# Designing an antibody Fv against acyl-coenzyme A thioesterase 13

How can an antibody grip a surface that is mostly polar and charged? On acyl-coenzyme A thioesterase 13 from oysters (Ostreidae), the site spans strands and loops where acidic and basic side chains surround a few valines. Burying such groups costs them their water, so a binder must offer polar partners as well as a matching shape. Nothing here is measured: all structures and binding outcomes are computed.

Target: MSETDNEGLRIAKDIAFGRIFGHKRFENILQKISIVSGGGGNVTCEFGVEEEHRNSHGTLHGGLMSLLVDAITTWALHTKVRDRNSASIDLSLRFIKPARVGETVVIEAKTTRCGRRVAFLSADIRSKDGQLLAQGFHTKLLMEPGAKL

Starting Fv: VH: EVQLQESGPSLVKPSQTLSLTCSVTGDSITSGFWSWIRKFPGNKLEYMGYILASGTAIYHPSLKSRISITRDTSKNQYYLQLNSVTTEDTATYYCARILSNYWGQGTSVTVSS VL: DIVLTQSPATLSVTPGDSVSLSCRASQSVGKNLHWYQQKSHESPRLLIKYASESLSGIPSRFSGSGSGTDFTLSINSVETEDFGMYFCQQSFRSTYTFGGGTKLEIK

Computed backbone of the complex, before any changes:
């Protein structure tokens, strides 16, 4: 792994775990997540599906898949624009196939376009054999440097 | 039907770079995860790494600074580069789709002066 | 890295015997453990994925069990075509690893 890849991964981990553990209780459900790669507006994660993550049908809860897209695309964005706050203005998912309890899913998040005021983000959630389970699209407002929500 | 074929040199000198190509037909390399695996003399397998649908590559730690897996989506090919080879890199190299029975036939590579 | 330890290293049997091959992971991998067969001069062949799921076209005499750290591949009534190498592989972490293999050979 190159020096640049190691730095991007370090930055992605700092962003992710700061948000999981720092001051956000809902995102604490992601505490066992693994950051595989990151930097430059992209983040790849792995997440083990456990009993606490299941819906009433015994598969990964769609709401938790929405949180994975929401959180991980935000982490991805902030590897590119680290010092700006952002707020969601649209989050949409297409659920294609269920994920099983006991399975590990792969989340590949990217910044599709980062404008001055608006960022367009996407993420795919896949099984470990690469099958597409869900697609997510996330649009975020970028605040002026130093601005608060 | 998905088919994979390895191509590249069968002989590489120590300290050089081994470069292999996997040509994929029957599916897009952007629709799944694609790997390089090698078998050493003595019947030991090593999962060298793989490339995700996004183009992100994941590598075995023992190969960390020497390996690169890349792709060209317009040719539907993905590639292995292994830098600074030694005789211990002599192996049969396979490309494969992850967790499937879609494998190339393997290509034997000898590292020798 | 997750180390997979396969035992025994060599298993000598007569066709018709039933056998079990062991794979132990250094940490829990859930059900993210897969079994491959490799015969001489052939590419590896995936037999079982996710601990116990058989692939299409794999003879029913092959079955897998286990979760967490301890996994077993069972071959009920070994046939002469089954001799060769058997490997386990984990996909729990991003860096996939193989076990050291078990050689199944004729007694």
């Amino acid at each position: 792994m190159s020096e640049t890849d190691n730095e991007g991964l370090r930055i992605a981990k700092d962003i992710a775990f700061g948000r999981i553990f720092g001051h956000k209780r809902f995102e604490n459900i992601l505490q066992k997540i693994s950051i595989v790669s990151g930097g430059g507006g992209n983040v790849t994660c792995e997440f083990g599906v456990e009993e606490e993550h299941r819906n009433s049908h015994g598969t990964l809860h769609g709401g938790l898949m929405s949180l994975l897209v929401d959180a991980i695309t935000t982490w991805a964005l902030h590897t590119k624009v680290r010092d700006r706050n952002s707020a969601s203005i649209d989050l949409s998912l297409r659920f294609i196939k269920p994920a099983r309890v006991g399975e590990t899913v792969v989340i590949e998040a990217k910044t599709t376009r980062c404008g001055r005021r608006v960022a367009f983000l996407s993420a795919d959630i896949r099984s470990k054999d690469g099958q597409l389970l869900a697609q997510g699209f996330h649009t975020k407002l970028l605040m002026e440097p130093g601005a608060k929500l | 039907e998905v088919q994979l074929q390895e191509s590249g040199p069968s002989l590489v000198k120590p300290s050089q770079t081994l470069s292999l190509t996997c040509s994929v037909t029957g599916d897009s390399i952007t629709s799944g995860f694609w790997s390089w695996i090698r078998k050493f003399p003595g019947n030991k397998l090593e999962y060298m790494g793989y490339i995700l649908a996004s183009g992100t590559a994941i590598y075995h730690p023992s190969l960390k600074s020497r390996i690169s897996i890349t792709r060209d989506t317009s040719k539907n090919q993905y590639y292995l580069q292994l830098n600074s080879v030694t005789t211990e890199d002599t192996a049969t190299y396979y490309c494969a789709r992850i967790l499937s029975n879609y494998w190339g036939q393997g290509t034997s590579v000898t590292v020798s002066s | 890295d997750i180390v997979l330890t396969q035992s025994p290293a060599t298993l000598s049997v007569t066709p018709g015997d039933s056998v079990s091959l062991s794979c132990r992971a250094s940490q829990s991998v859930g059900k993210n453990l897969h079994w491959y067969q490799q015969k001489s001069h052939e590419s590896p062949r995936l037999l079982i994925k996710y601990a116990s799921e058989s692939l299409s076209g794999i003879p029913s005499r092959f079955s897998g069990s286990g979760s967490g750290t301890d996994f077993t591949l069972s071959i009920n009534s070994v046939e002469t075509e089954d001799f060769g190498m058997y490997f386990c592989q984990q996909s729990f972490r991003s860096t996939y690893t193989f076990g050291g293999g078990t050689k199944l050979e004729i007694k």

Numbering is sequential along each chain, not an antibody scheme. Binder residues are marked heavy-chain or light-chain, and all others are the target's. Each mutant is compared with the template, the best design so far.

## 1. Heavy-chain L52A

Heavy-chain L52A, in CDR-H2, is predicted to be neutral, and the template stays. Leucine rests against E108, which alanine only grazes, and the backbone of heavy-chain S54 loses its hydrogen bond to that glutamate. The leucine's bulk seems dispensable.

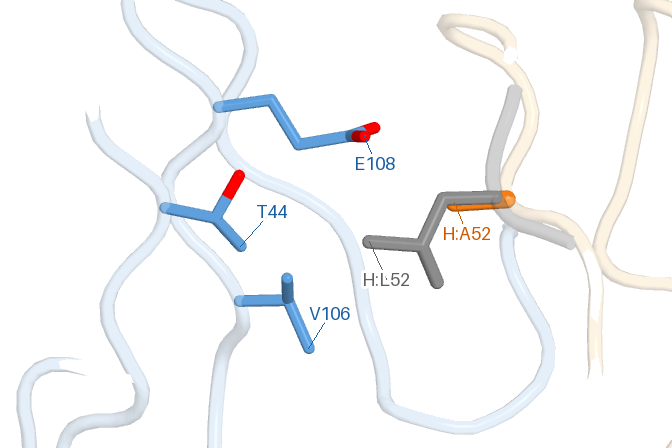
Heavy-chain L52A near target T44, V106 and E108, with the old side chain gray, the new one orange and target residues blue. Only one of the repeated predictions is pictured each time, with dashes for its possible hydrogen bonds; a bond that most other predictions lack is treated as absent in the text.

## 2. Light-chain S91L

With light-chain S91L, in CDR-L3, predicted binding is much weaker. The serine's backbone hydrogen-bonds to K128, whereas the mutant cannot be placed reliably on the target. Leucine may be too large for this spot.

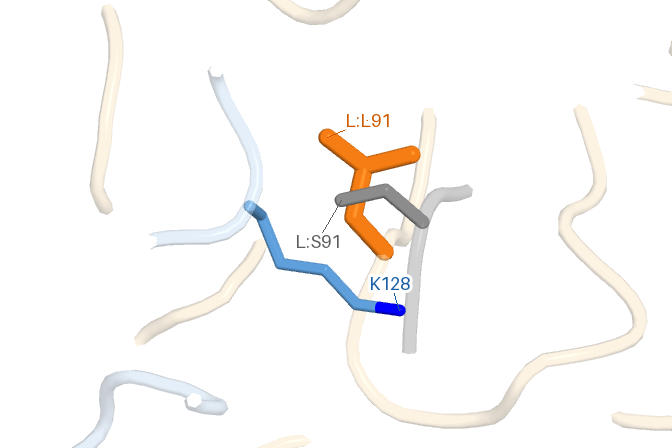
Light-chain S91L with target K128.

## 3. Light-chain S91K

Light-chain S91K comes out far behind in the prediction. The lysine lies along K128 and hydrogen-bonds to its backbone, replacing the bond from the serine's backbone. Heavy-chain S100 gains a hydrogen bond to D129, but light-chain K49 loses its salt bridge there, and light-chain E53 sits near the like-charged E103. Accommodating the long side chain seems to disturb the surrounding charge pairing.

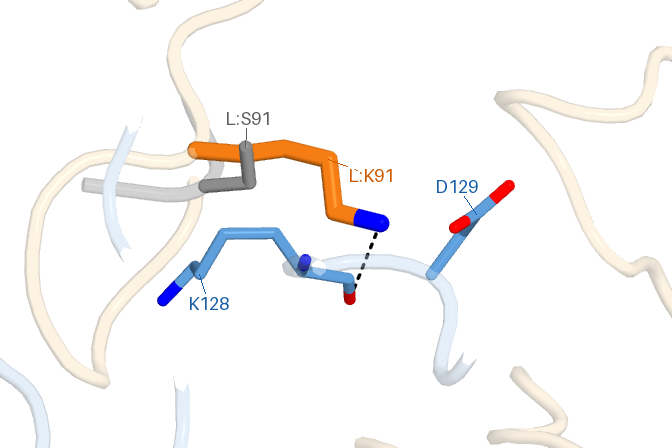
Light-chain S91K with target K128 and D129.

## 4. Light-chain K31Y

Light-chain K31Y, in CDR-L1, is expected to reduce affinity. Lysine only brushes G102, while tyrosine settles against it and forms a backbone-to-backbone hydrogen bond. These added contacts do not explain the loss.

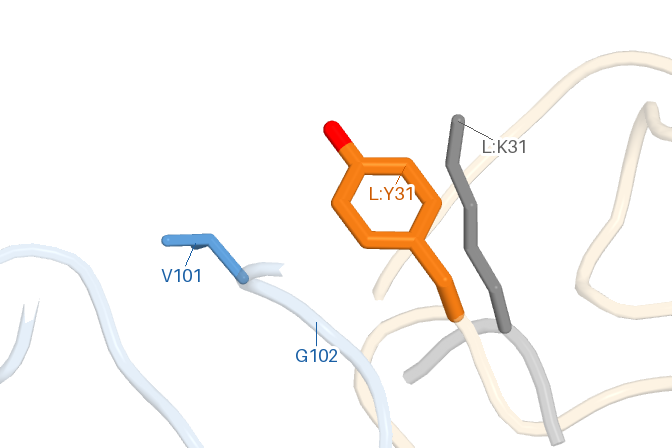
Light-chain K31Y beside target V101 and G102.

## 5. Light-chain E53Q

Light-chain E53Q, in CDR-L2, leaves predicted binding about the same and is not kept. The salt bridge to R100 gives way to a hydrogen bond with E103, so one polar contact apparently substitutes for another.

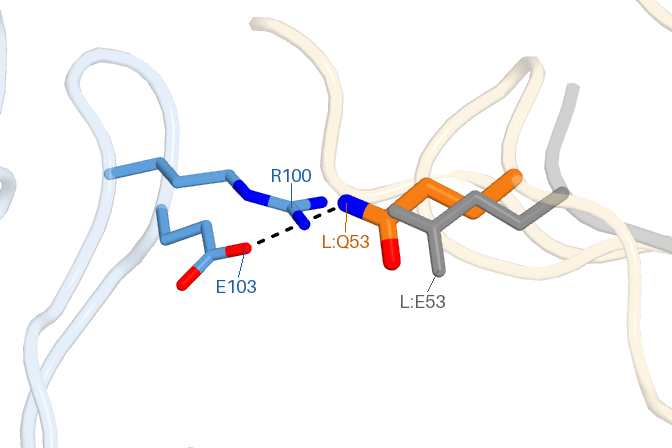
Light-chain E53Q with target R100 and E103.

## 6. Light-chain E53Y

The modelled interface deteriorates with light-chain E53Y. The R100 salt bridge disappears again, but tyrosine finds no stable partner. Together with the glutamine result, this suggests that the position needs a polar contact, though not necessarily a charge.

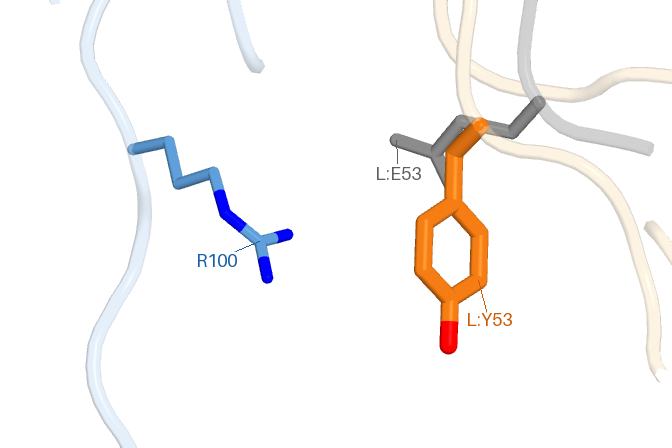
Light-chain E53Y with target R100.

## 7. Light-chain S91E

Light-chain S91E is predicted to be strongly deleterious. An acid might seem a natural partner for K128, yet the serine's backbone bond to it gives way to no dependable binding arrangement. Hydrophobic, basic and acidic replacements all fare badly, which points to size more than charge.

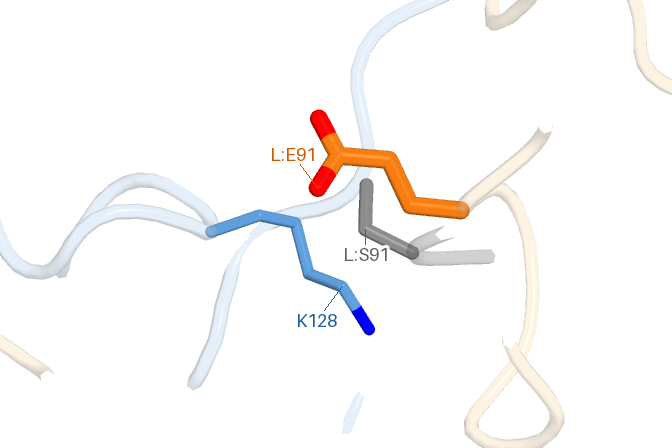
Light-chain S91E with target K128.

## 8. Light-chain Y96W

Light-chain Y96W, in CDR-L3, comes out level in the prediction and is not adopted. Either ring leans on K128. D129 gains hydrogen bonds from heavy-chain S100 and the heavy-chain F33 backbone but loses its salt bridge with light-chain K49, changes that may cancel.

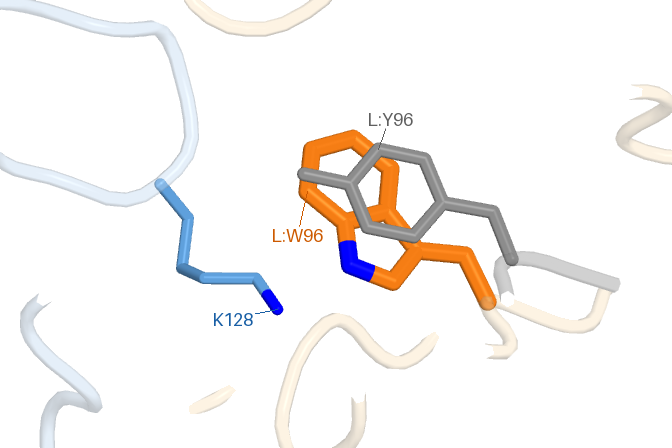
Light-chain Y96W with target K128.

## 9. Light-chain F92Y

No real change in affinity is expected from light-chain F92Y, and the template stands. This CDR-L3 phenylalanine only skims E46, T104 and K128. Tyrosine skims the first two, and its hydroxyl gains no evident partner.

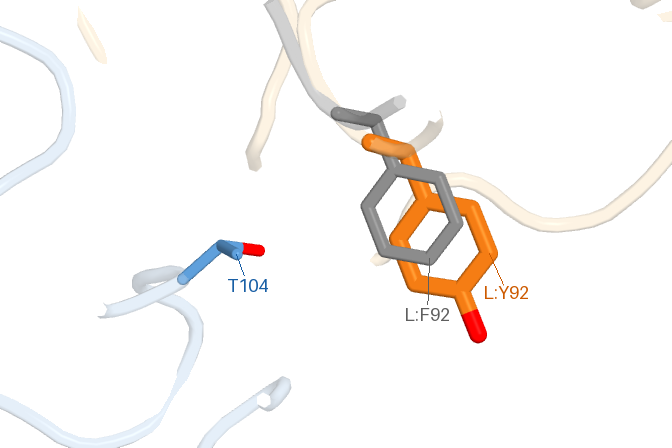
Light-chain F92Y with target T104.

## 10. Heavy-chain L52P

Heavy-chain L52P makes predicted binding far weaker. Where leucine meets E108, proline leaves the model unsure how the Fv docks. Since alanine is tolerated, the likely cause is proline's constrained backbone and missing amide hydrogen, which could distort CDR-H2.

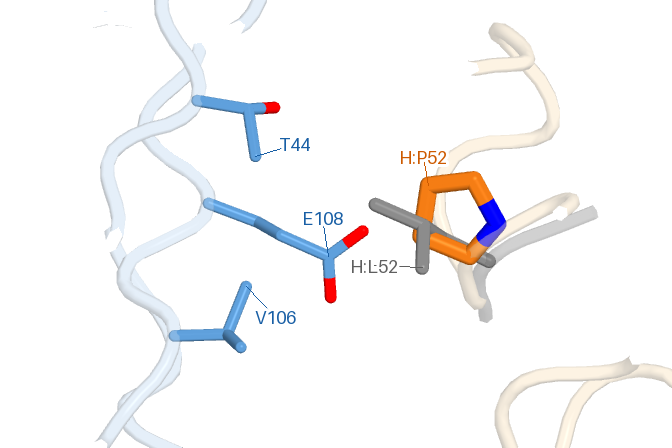
Heavy-chain L52P near target T44, V106 and E108.

## 11. Light-chain S91T

Light-chain S91T comes out ahead in the prediction and becomes the template. Threonine keeps the backbone hydrogen bond to K128 and also nestles against that lysine. One extra methyl group plausibly fills a gap too small for the longer side chains.

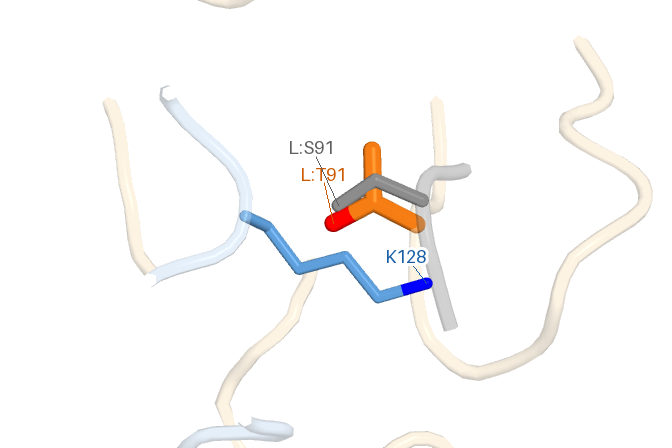
Light-chain S91T with target K128.

## 12. Light-chain N32S

With light-chain N32S, in CDR-L1, the modelled interface deteriorates sharply. Asparagine hydrogen-bonds to the backbones of G102 and T104 and to the T104 side chain, while lying against E103. The serine mutant has no trustworthy docked structure, probably because a short hydroxyl cannot replace an amide's reach and its donor and acceptor pair.

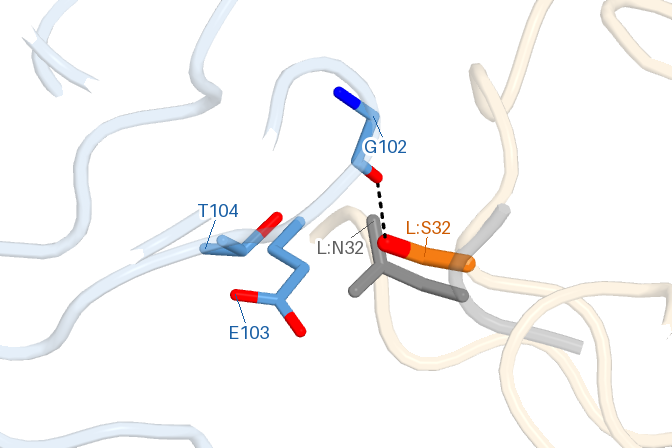
Light-chain N32S with target G102, E103 and T104.

## 13. Light-chain G30L

Light-chain G30L, in CDR-L1, is expected to enhance affinity greatly and joins light-chain T91 in the template. Glycine hardly reaches G102, whereas leucine covers G48, E50 and G102, and light-chain N32 now fits against T104. The target's glycines leave backbone exposed, likely offering a shallow seat for a nonpolar side chain.

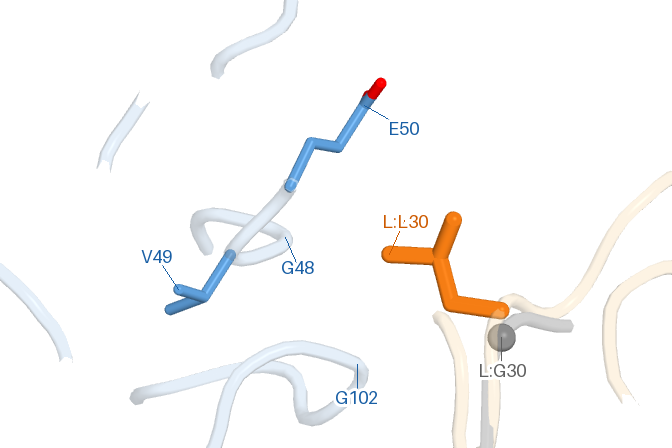
Light-chain G30L with target G48, V49, E50 and G102.

## 14. Light-chain T91Y

Light-chain T91Y falls far behind in the prediction. Tyrosine still touches K128, but its backbone bonds to T104 instead. Heavy-chain Y50 gains contacts with E46 and K128, while heavy-chain A53 leaves R126, heavy-chain S54 loses its backbone bond to E108, and light-chain L30 leaves G48. The ring appears to shift the whole Fv, consistent with a tight space.

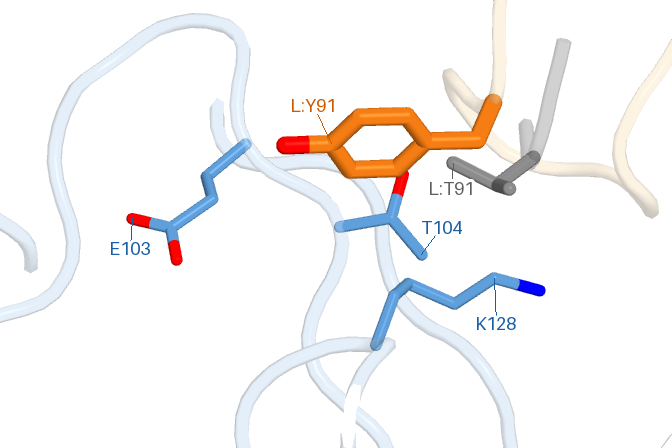
Light-chain T91Y with target E103, T104 and K128.

## 15. Heavy-chain F33Y

Predicted binding is essentially unchanged by heavy-chain F33Y, in CDR-H1, so phenylalanine stays. Both rings contact V106, R126, K128 and G130. Tyrosine adds a hydrogen bond to E108, while light-chain E53 loses its close fit against R100. The new bond may only repay the cost of stripping water from its partners.

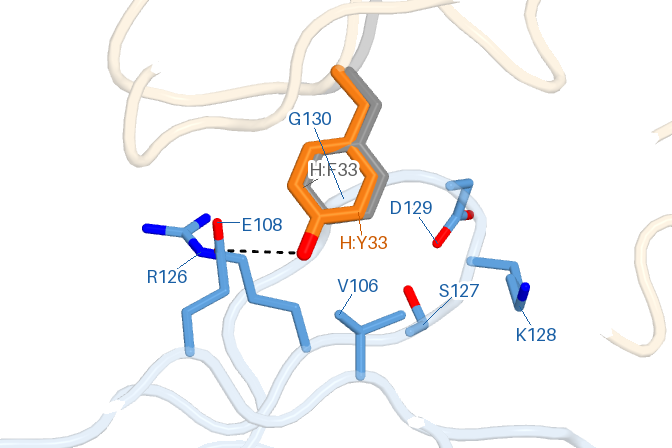
Heavy-chain F33Y with target V106, E108 and R126 through G130.

## 16. Light-chain L30T

Light-chain L30T is expected to reduce affinity severely. Threonine gives up G48 and E50 and scarcely meets G102, and light-chain K31 and N32 both lose hydrogen bonds to the G102 backbone. Leucine's longer nonpolar reach thus seems to steady the neighbouring loop contacts too.

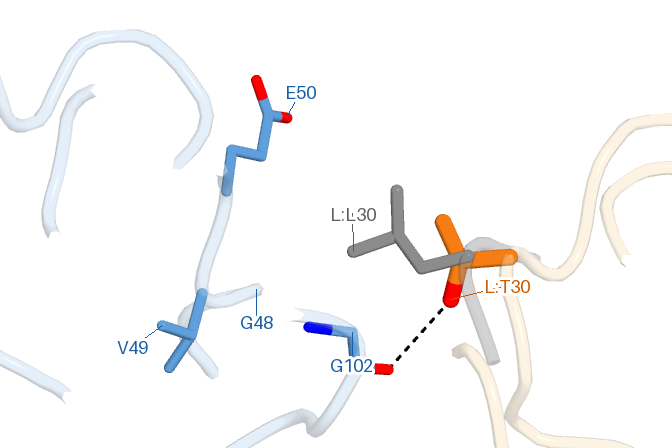
Light-chain L30T with target G48, V49, E50 and G102.

## 17. Light-chain Y96P

Light-chain Y96P is predicted to be neutral and is not carried forward. The template's tyrosine lies against K128 and hydrogen-bonds to it, while proline makes no lasting contact. Light-chain R93 also loses its backbone bond to K128, and light-chain S94 leaves V36. A new hydrogen bond from heavy-chain Y50 to E46 may compensate, but the contacts do not fully explain this tolerance.

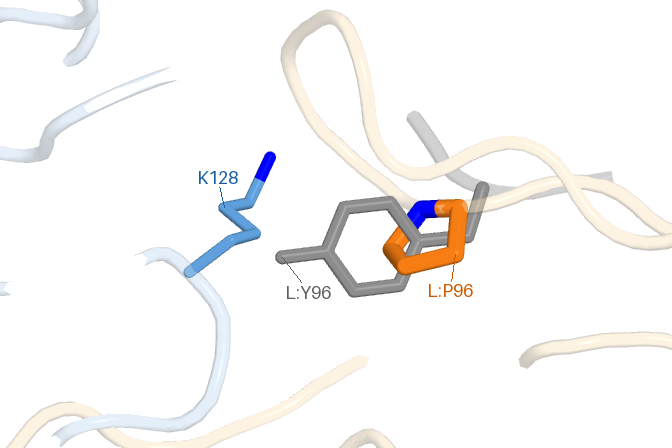
Light-chain Y96P with target K128.

## The final design

The best design carries light-chain S91T and G30L. Its interface is modelled with confidence, and predicted binding is far stronger than at the start.

Final Fv: VH: EVQLQESGPSLVKPSQTLSLTCSVTGDSITSGFWSWIRKFPGNKLEYMGYILASGTAIYHPSLKSRISITRDTSKNQYYLQLNSVTTEDTATYYCARILSNYWGQGTSVTVSS VL: DIVLTQSPATLSVTPGDSVSLSCRASQSVLKNLHWYQQKSHESPRLLIKYASESLSGIPSRFSGSGSGTDFTLSINSVETEDFGMYFCQQTFRSTYTFGGGTKLEIK

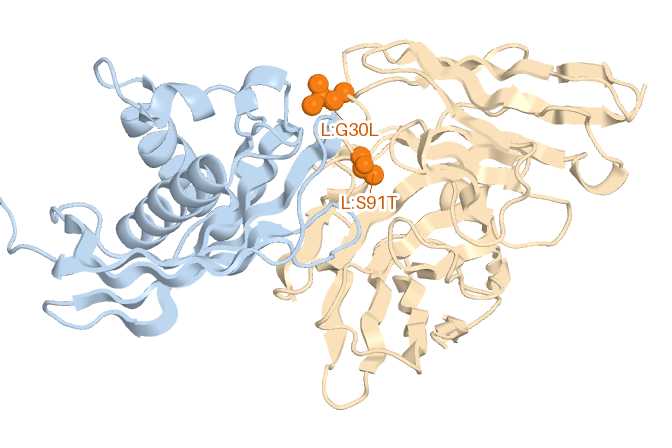
The final complex, with the target pale blue, the binder pale orange and side chains that differ from the start shown as orange spheres.

## What this target wants

The predictions favor a light chain fitted closely to two neighbouring features. Around G48, G102 and T104, they favor leucine at light-chain 30 to cover exposed surface and asparagine at light-chain 32 to pair with the target's backbone. At K128, they favor a small residue at light-chain 91, ideally threonine, that preserves the backbone hydrogen bond.

Around these, light-chain 53 suits glutamate or glutamine, facing R100 or E103. Heavy-chain 33 accepts phenylalanine or tyrosine over V106, R126 and K128. Heavy-chain S54 bonds to E108 and light-chain K49 pairs with D129, though neither is edited directly. Light-chain 96 tolerates very different side chains.

The predictions disfavor long or bulky residues at light-chain 91, shorter ones at light-chain 30 and 32, tyrosine at light-chain 31 or 53, and proline at heavy-chain 52. Extra contacts alone do not ensure stronger predicted binding: the favored edits add packing while preserving the surrounding hydrogen bonds.